# Substitutions at the interface of a nanobody with glycoprotein FP21

Target, glycoprotein FP21 from Reticulomyxa filosa: MLIVTDPSTTEIPVKKVKGDILALIVDYLKHHDGKVPAEIAKPIRSVKMEKIVEDKWDADFINNMSKKVIFQVILGANYMDVPSLLHLGCAKIATLIKGKSPDEIKQILSDDSDKVETKTDA

Starting nanobody binder, numbered sequentially along the chain: QVQLQESGGGLVQAGGSLRLSCAASGNISRFLRMGWYRQAPGKEREFVAGILAIFTDYADSVKGRFTISRDNAKNTVYLQMNSLKPEDTAVYYCAALELPDLNAYWGQGTQVTVSS

Co-folded model of the target and the binder:
Amino acid sequence: MLIVTDPSTTEIPVKKVKGDILALIVDYLKHHDGKVPAEIAKPIRSVKMEKIVEDKWDADFINNMSKKVIFQVILGANYMDVPSLLHLGCAKIATLIKGKSPDEIKQILSDDSDKVETKTDA
Amino acid sequence: QVQLQESGGGLVQAGGSLRLSCAASGNISRFLRMGWYRQAPGKEREFVAGILAIFTDYADSVKGRFTISRDNAKNTVYLQMNSLKPEDTAVYYCAALELPDLNAYWGQGTQVTVSS
Repeated sequence: MLIVTDPSTTEIPVKKVKGDILALIVDYLKHHDGKVPAEIAKPIRSVKMEKIVEDKWDADFINNMSKKVIFQVILGANYMDVPSLLHLGCAKIATLIKGKSPDEIKQILSDDSDKVETKTDA
Repeated sequence: QVQLQESGGGLVQAGGSLRLSCAASGNISRFLRMGWYRQAPGKEREFVAGILAIFTDYADSVKGRFTISRDNAKNTVYLQMNSLKPEDTAVYYCAALELPDLNAYWGQGTQVTVSS
């Protein structure tokens, strides 16, 4: 697993899942109402989330987030043990960073000036 | 804080196979992405394979021949290289991005030489 999910060894400080990020995670959980969404297909064959996930709501949900928000949702989903949301966020990041070096990835994920709406150019 | 150590390189005949390993140390639970890169003599370092959670990605030149995998219990990433060609000759580097600060870490590299 990319991120450790063992509750006894995984610590996010009490305030690390900020209210805005927690609200997003709660919205996701409410939408799915305790049901497990379909697994995201591997390998990822598109840069368009609408073609990667079965639930259009999930695609819209992740596409409306900035890159920095997606990163925080990934960390929060890992902390709260929500693997389907962790994978949704990671799938979106995977479409953005395909083939990139670690330094390029850091630039891509640190720069919120690049909107997710550029997805049509892939 | 994170240190990456590659192993498994060496000399192999064309058509042969090698398995590279990248063992991580330090605060290993925080990797967002790990990957393999290579640099042939006189060329720029290039992407080979990456893994992010359950999602993998490959350079076109290695698709179908190379497989990246991760063993979280051993904190190790592997690159299985099959059907090796002389063009695969390079120094292979493991790289990782650590959460939450996205610090980049590189191994020292391991030489792979494919003779015809």

All structures and binding outcomes here are computed predictions, with no measurements behind them.

## CDR2 at a target helix, and CDR1

The first variant carries Leu52Arg/Ala53Asp in CDR2. In the starting design, which is the initial reference, Leu52 lies against Cys90, Ile93 and Ile97 of a target helix, and Ala53 also meets Cys90. Modelled in complex with the target, this variant is seemingly a far weaker binder and is discarded. No reliable pose emerges. Two charges probably suit this nonpolar surface poorly, although the pair cannot show which matters more.

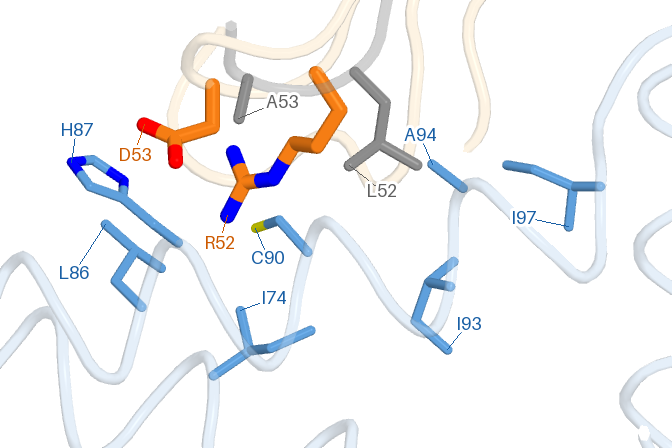
Leu52Arg/Ala53Asp, with old side chains in gray, new ones in orange, and target residues including Cys90, Ile93 and Ile97 in blue. Each close-up shows one of several predicted models, with close polar atoms joined by dashes; the text counts only contacts that most of the models share.

Arg30Ser shortens a CDR1 residue that has no persistent contact with the target. Set against the reference, its predicted binding is indistinguishable, and Arg30 stays. Ser30 grazes target Leu75, the pose shifts, and binder Leu97 leaves target Pro102. The arginine appears to contribute little.

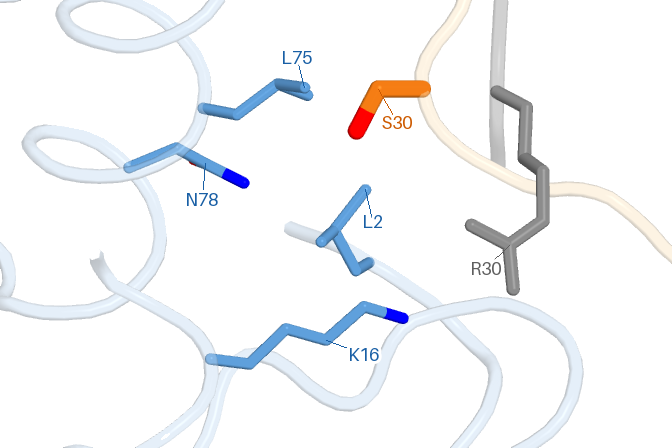
Arg30Ser with target Leu2, Lys16, Leu75 and Asn78.

Leu52Arg alone replaces the leucine resting on target Cys90, Ile93 and Ile97. Once it is introduced, the predicted interaction weakens sharply, so the reference stands. Again the binder cannot be placed with confidence. Arginine is thus sufficient for a large loss without Ala53Asp, plausibly because burying its charge against the helix strips away water without compensation.

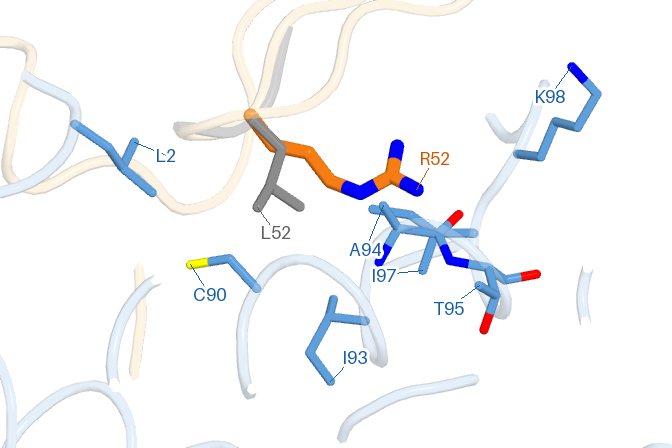
Leu52Arg laid onto the earlier design's pose, with target Cys90, Ile93, Ala94 and Ile97.

## The CDR3 and CDR2 contact patches and their surroundings

Leu99Ile alters a CDR3 residue that sits against target Phe71 and Leu75. With this substitution, predicted affinity essentially stays put, and leucine is retained. Ile99 keeps both partners, while binder Leu97 loses target Pro102. The site seems to tolerate moving the side-chain branch closer to the backbone.

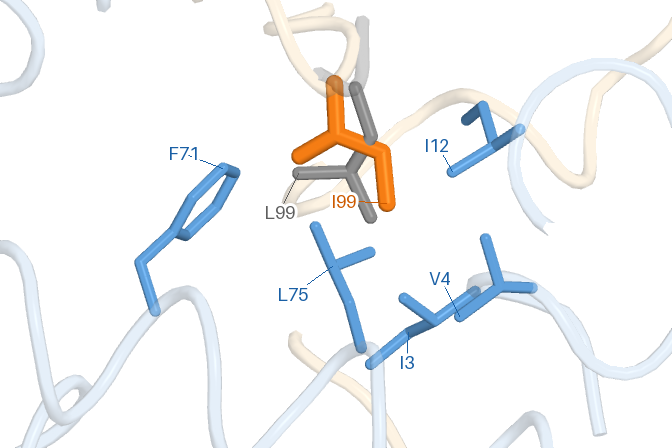
Leu99Ile with target Phe71 and Leu75.

Ile54Leu makes the reverse exchange in CDR2, where Ile54 touches target Lys42 and His87. Its effect is to reduce predicted binding relative to the reference, and it is dropped. Leu54 keeps Lys42 but loses His87, and the binder shifts position. Since the two isomers share size and nonpolar character, shape is the likely cause.

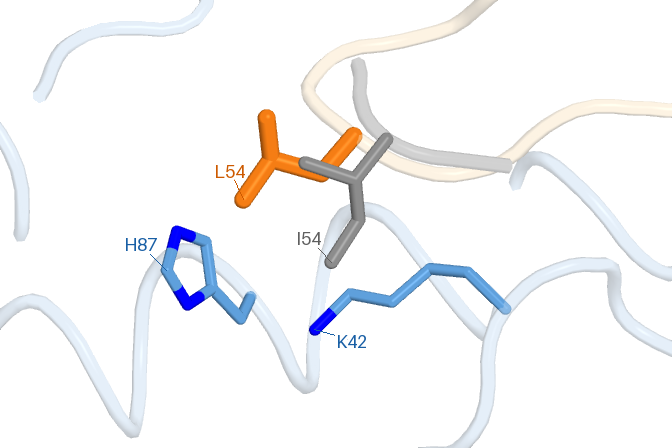
Ile54Leu with target Lys42 and His87.

Ala53Ser/Asp101Glu changes a CDR2 residue lying on target Cys90 and a CDR3 residue that only brushes target Lys106. For modelled binding the pair is beneficial, and this variant becomes the reference. Ser53 and Glu101 keep their predecessors' contacts, while binder Leu97 parts from target Pro102. The contacts do not explain the gain, and neither the added hydroxyl nor the longer acidic side chain can be credited alone.

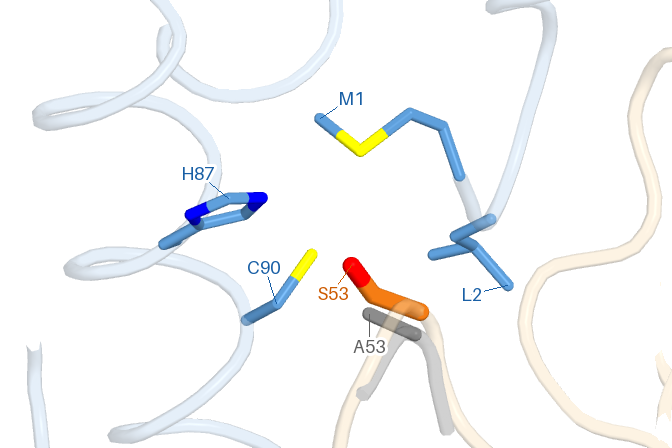
Ala53Ser with target His87 and Cys90.

Arg30Ser is now applied to the new reference, in which Arg30 still lacks a stable target partner. In the modelled complex the variant seems no different as a binder and is not kept. Ser30 now rests on target Ile3, a contact that apparently brings little net benefit.

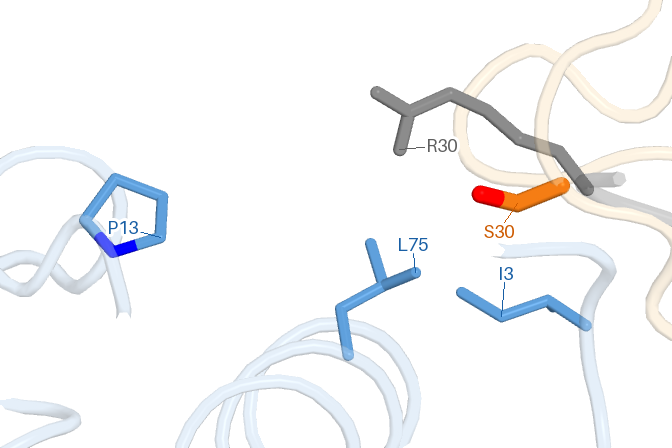
Arg30Ser with target Ile3, Pro13 and Leu75.

## CDR2 between target loop and helix, with CDR3 positions

Phe55Trp enlarges a CDR2 ring that sits between target loop residues Ile40, Lys42 and Ile44 and target helix residues His87, Cys90 and Ala91. Compared with the reference, its computed binding is far inferior, and it is rejected. Trp55 reaches target Ala94 but loses His87, and binder Ala95 separates from target Pro102. The larger indole probably cannot fit without disturbing the surrounding packing.

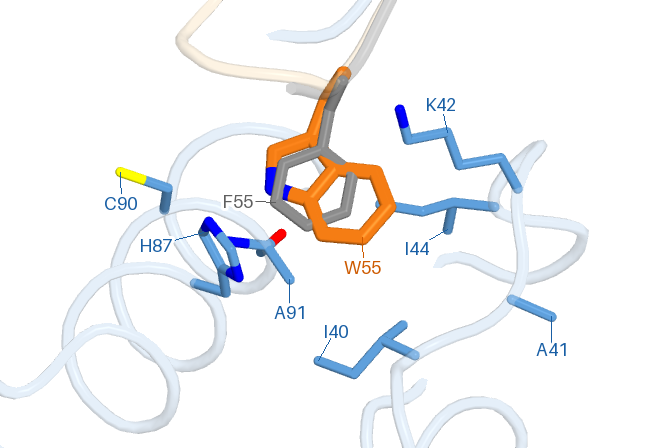
Phe55Trp with target Ile40, Lys42, Ile44, His87, Cys90 and Ala91.

Phe55Leu places a smaller, aliphatic side chain between the same loop and helix. With leucine in place, the modelled interaction weakens greatly, so Phe55 stays. Leu55 retains target Ile40, Ile44, Cys90 and Ala91 but no longer reaches Lys42 or His87. Binder Leu52 also loses target Ile97, and binder Ile54 loses target Lys42.

Binder Thr56 gains backbone hydrogen bonds to target Lys42 and Ile44, and binder Leu32 meets target Phe71, but these do not compensate. With both a larger and a smaller replacement disfavored, the site appears matched to a phenyl ring.

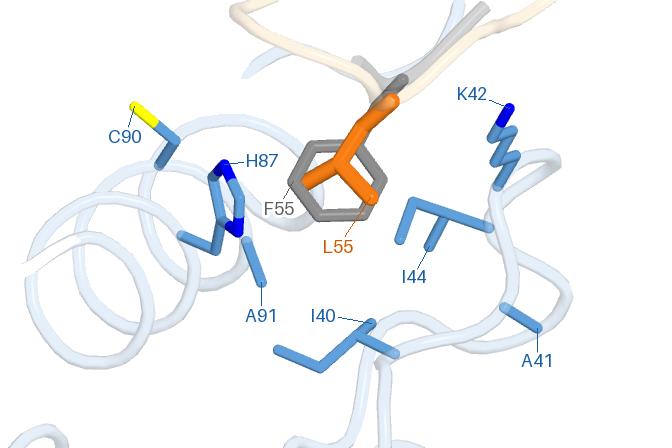
Phe55Leu with target Ile40, Lys42, Ile44, His87, Cys90 and Ala91.

Ile54Val removes one carbon from the side chain that spans target Lys42 and His87. Affinity is expected to decrease, and the reference is unchanged. Val54 touches only Lys42, as Leu54 does, which suggests that both the reach and the branching of isoleucine matter.

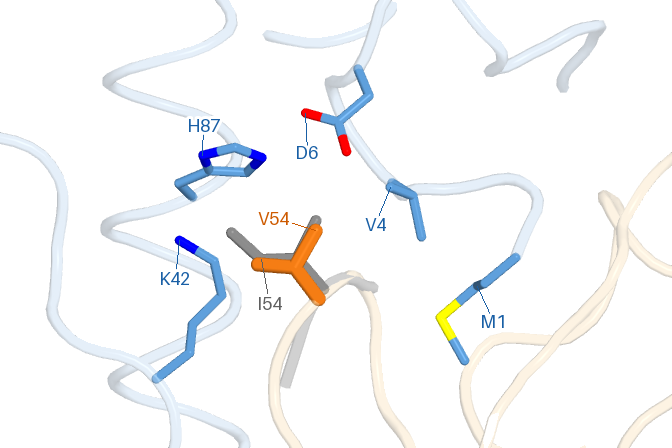
Ile54Val with target Lys42 and His87.

Ile54Val/Asn103Trp combines that shortening beside target Lys42 and His87 with a change to CDR3 Asn103, which lightly touches target Lys106. The combination greatly reduces predicted binding and is set aside. Here Val54 keeps both partners, so loss of His87 is not a complete explanation for valine's cost. Trp103 finds no lasting contact.

Binder Leu102 gains target Ser110, but binder Arg33 loses its hydrogen bond to the backbone of target Lys100, and binder Ala95 leaves target Pro102. The drop exceeds that of Ile54Val alone, suggesting that the bulky tryptophan adds a penalty in this background.

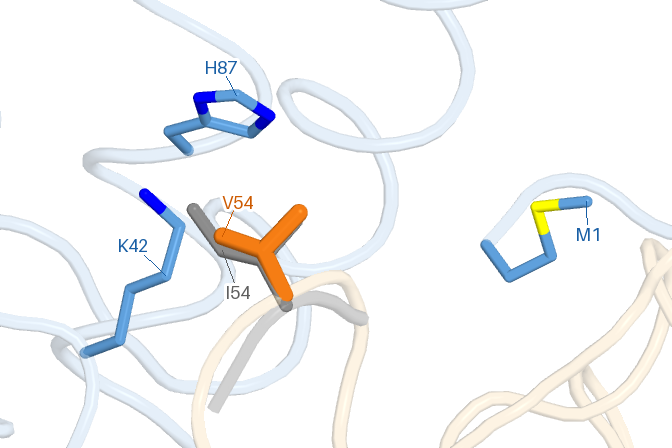
Ile54Val with target Met1, Lys42 and His87.

Phe55Pro/Leu99Thr replaces both the ring between the target's loop and helix and the leucine on target Phe71 and Leu75. For computed binding the pair is strongly detrimental, and neither substitution is kept. Pro55 loses target Ile40 and His87, while Thr99 trades its former partners for target Val4.

In the shifted pose, binder Ile54 reaches target Ala94 and Ile97, and binder Arg33 loses target Ile97, Ile105 and its hydrogen bond to Lys100. Removal of the ring is a plausible cause given the other Phe55 variants, but the two effects are not separated.

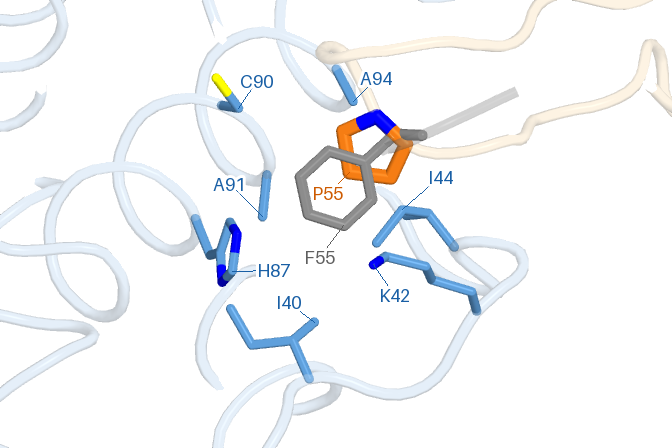
Phe55Pro with target Ile40, Lys42, Ile44, His87, Cys90 and Ala91.

## CDR3 and CDR1 near target Lys106, Phe71 and the N-terminus

Asn103Glu puts a negative charge where the binder's asparagine skims target Lys106. As modelled, the variant seems about as strong a binder as the reference, and Asn103 remains. Glu103 makes no consistent target contact. A nearby lysine does not guarantee a salt bridge, perhaps because both flexible side chains stay solvated.

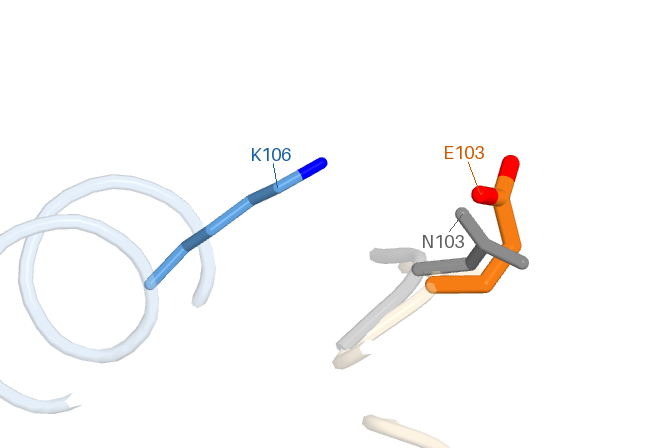
Asn103Glu with target Lys106.

Phe31Leu replaces a CDR1 aromatic residue with no settled target contact. Set against the reference, its predicted binding is superior, and it is carried forward. The backbone of Leu31 forms a hydrogen bond with that of target Leu2. Binder Leu99 gains target Ile74, and binder Leu102 gains target Ser110. Meanwhile, binder Arg33 loses target Ile97 and its bond to Lys100, and binder Ala95 loses target Pro102.

Because the new hydrogen bond uses only main-chain atoms, leucine probably acts indirectly, letting CDR1 settle against the target's N-terminus.

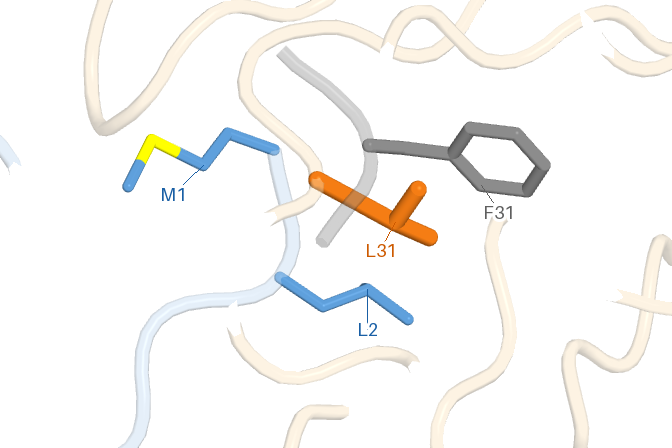
Phe31Leu with target Met1 and Leu2.

Leu99Met lengthens the CDR3 residue that now contacts target Phe71, Ile74 and Leu75. Once methionine is introduced, the computed interaction weakens, and the variant is dropped. Met99 exchanges Ile74 for target Leu2. Binder Arg33 regains target Ile97, while binder Leu52 loses target Ala94 and Ile97. These rearrangements offer no clear cause for the decline.

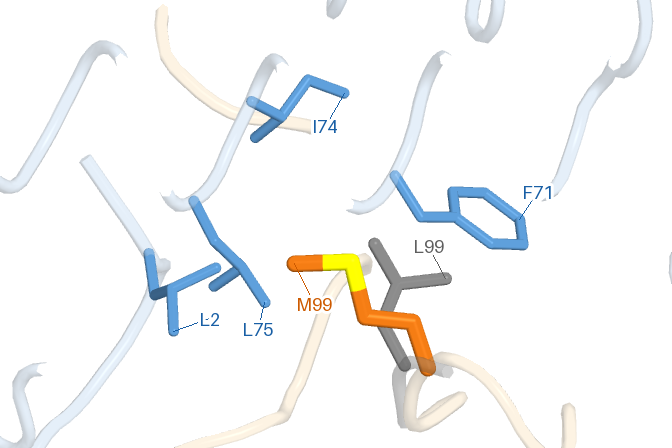
Leu99Met with target Leu2, Phe71, Ile74 and Leu75.

Leu99Arg substitutes a charged side chain for the same leucine on target Phe71, Ile74 and Leu75. Affinity is predicted to increase, and this variant becomes the reference. Arg99 keeps only Phe71. Binder Leu32 also meets that ring as binder Leu102 leaves it, and binder Thr56 gains a backbone hydrogen bond with target Lys42.

Binder Arg33 and Leu52 change contacts just as they do with methionine, so those changes cannot account for the opposite outcomes. A cation–π interaction with Phe71 is one possible explanation, as are the new contacts of Leu32 and Thr56.

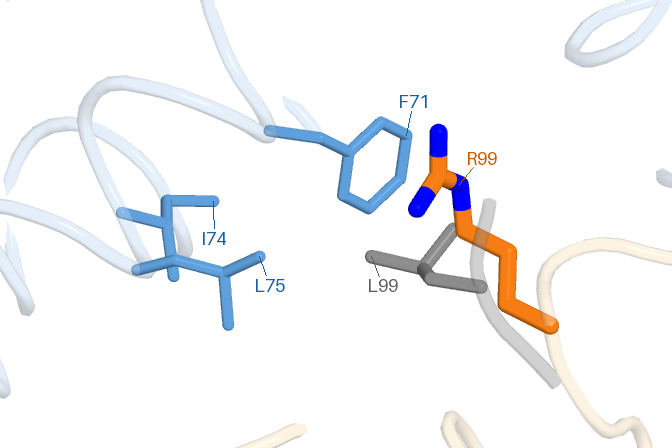
Leu99Arg with target Phe71, Ile74 and Leu75.

Leu32Ile changes the branching of the CDR1 residue now lying against target Phe71. It does essentially nothing to predicted binding, and Leu32 is retained. Ile32 keeps the contact, so either isomer seems to serve.

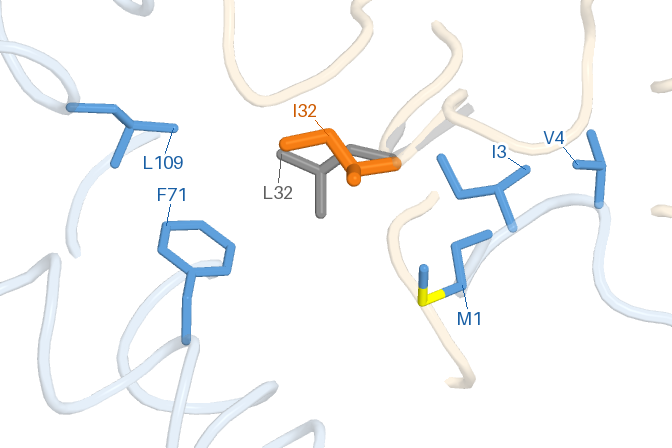
Leu32Ile with target Ile3, Val4, Phe71 and Leu109.

## The whole interface

The best design overall carries Phe31Leu/Ala53Ser/Leu99Arg/Asp101Glu. It is predicted to bind far better than the starting nanobody, and its interface is modelled with confidence.

Final binder: QVQLQESGGGLVQAGGSLRLSCAASGNISRLLRMGWYRQAPGKEREFVAGILSIFTDYADSVKGRFTISRDNAKNTVYLQMNSLKPEDTAVYYCAALERPELNAYWGQGTQVTVSS

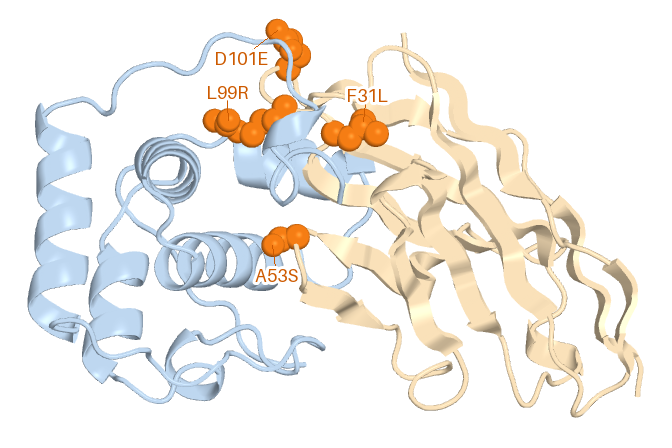
The final complex, with the target in pale blue, the binder in pale orange, and side chains that differ from the start as orange spheres.

The predictions favor a closely fitted nonpolar core in CDR2: Leu52 on target Cys90 and Ile93, Ile54 against target Lys42 and His87, and Phe55 between the target's loop and helix. Beside this core, binder Thr56 bonds to the backbone of target Lys42 and Ile44, and binder Asp57 forms a salt bridge with target Lys98. Binder Arg33, Tyr37, Phe47, Leu97, Leu102 and Trp106 cover the target stretch from Ile97 to Ser110. These supporting positions are never varied, so their preferences remain unknown.

Around the core, the models favor leucine at binder position 31, which finally rests on target Ile3. They also favor arginine at binder position 99 and accept leucine or isoleucine at 32, both positions facing target Phe71. Binder Ser53 and Glu101 are supported only as a pair, and the substitutions tried at binder positions 30 and 103 offer no predicted gain.

The predictions argue against arginine at binder position 52, leucine or valine at 54, a larger or smaller substitute for Phe55, methionine at 99 and probably tryptophan at 103. They favor preserving the exact shapes of the CDR2 core and seeking gains in CDR1 and CDR3, near the target's N-terminus and Phe71.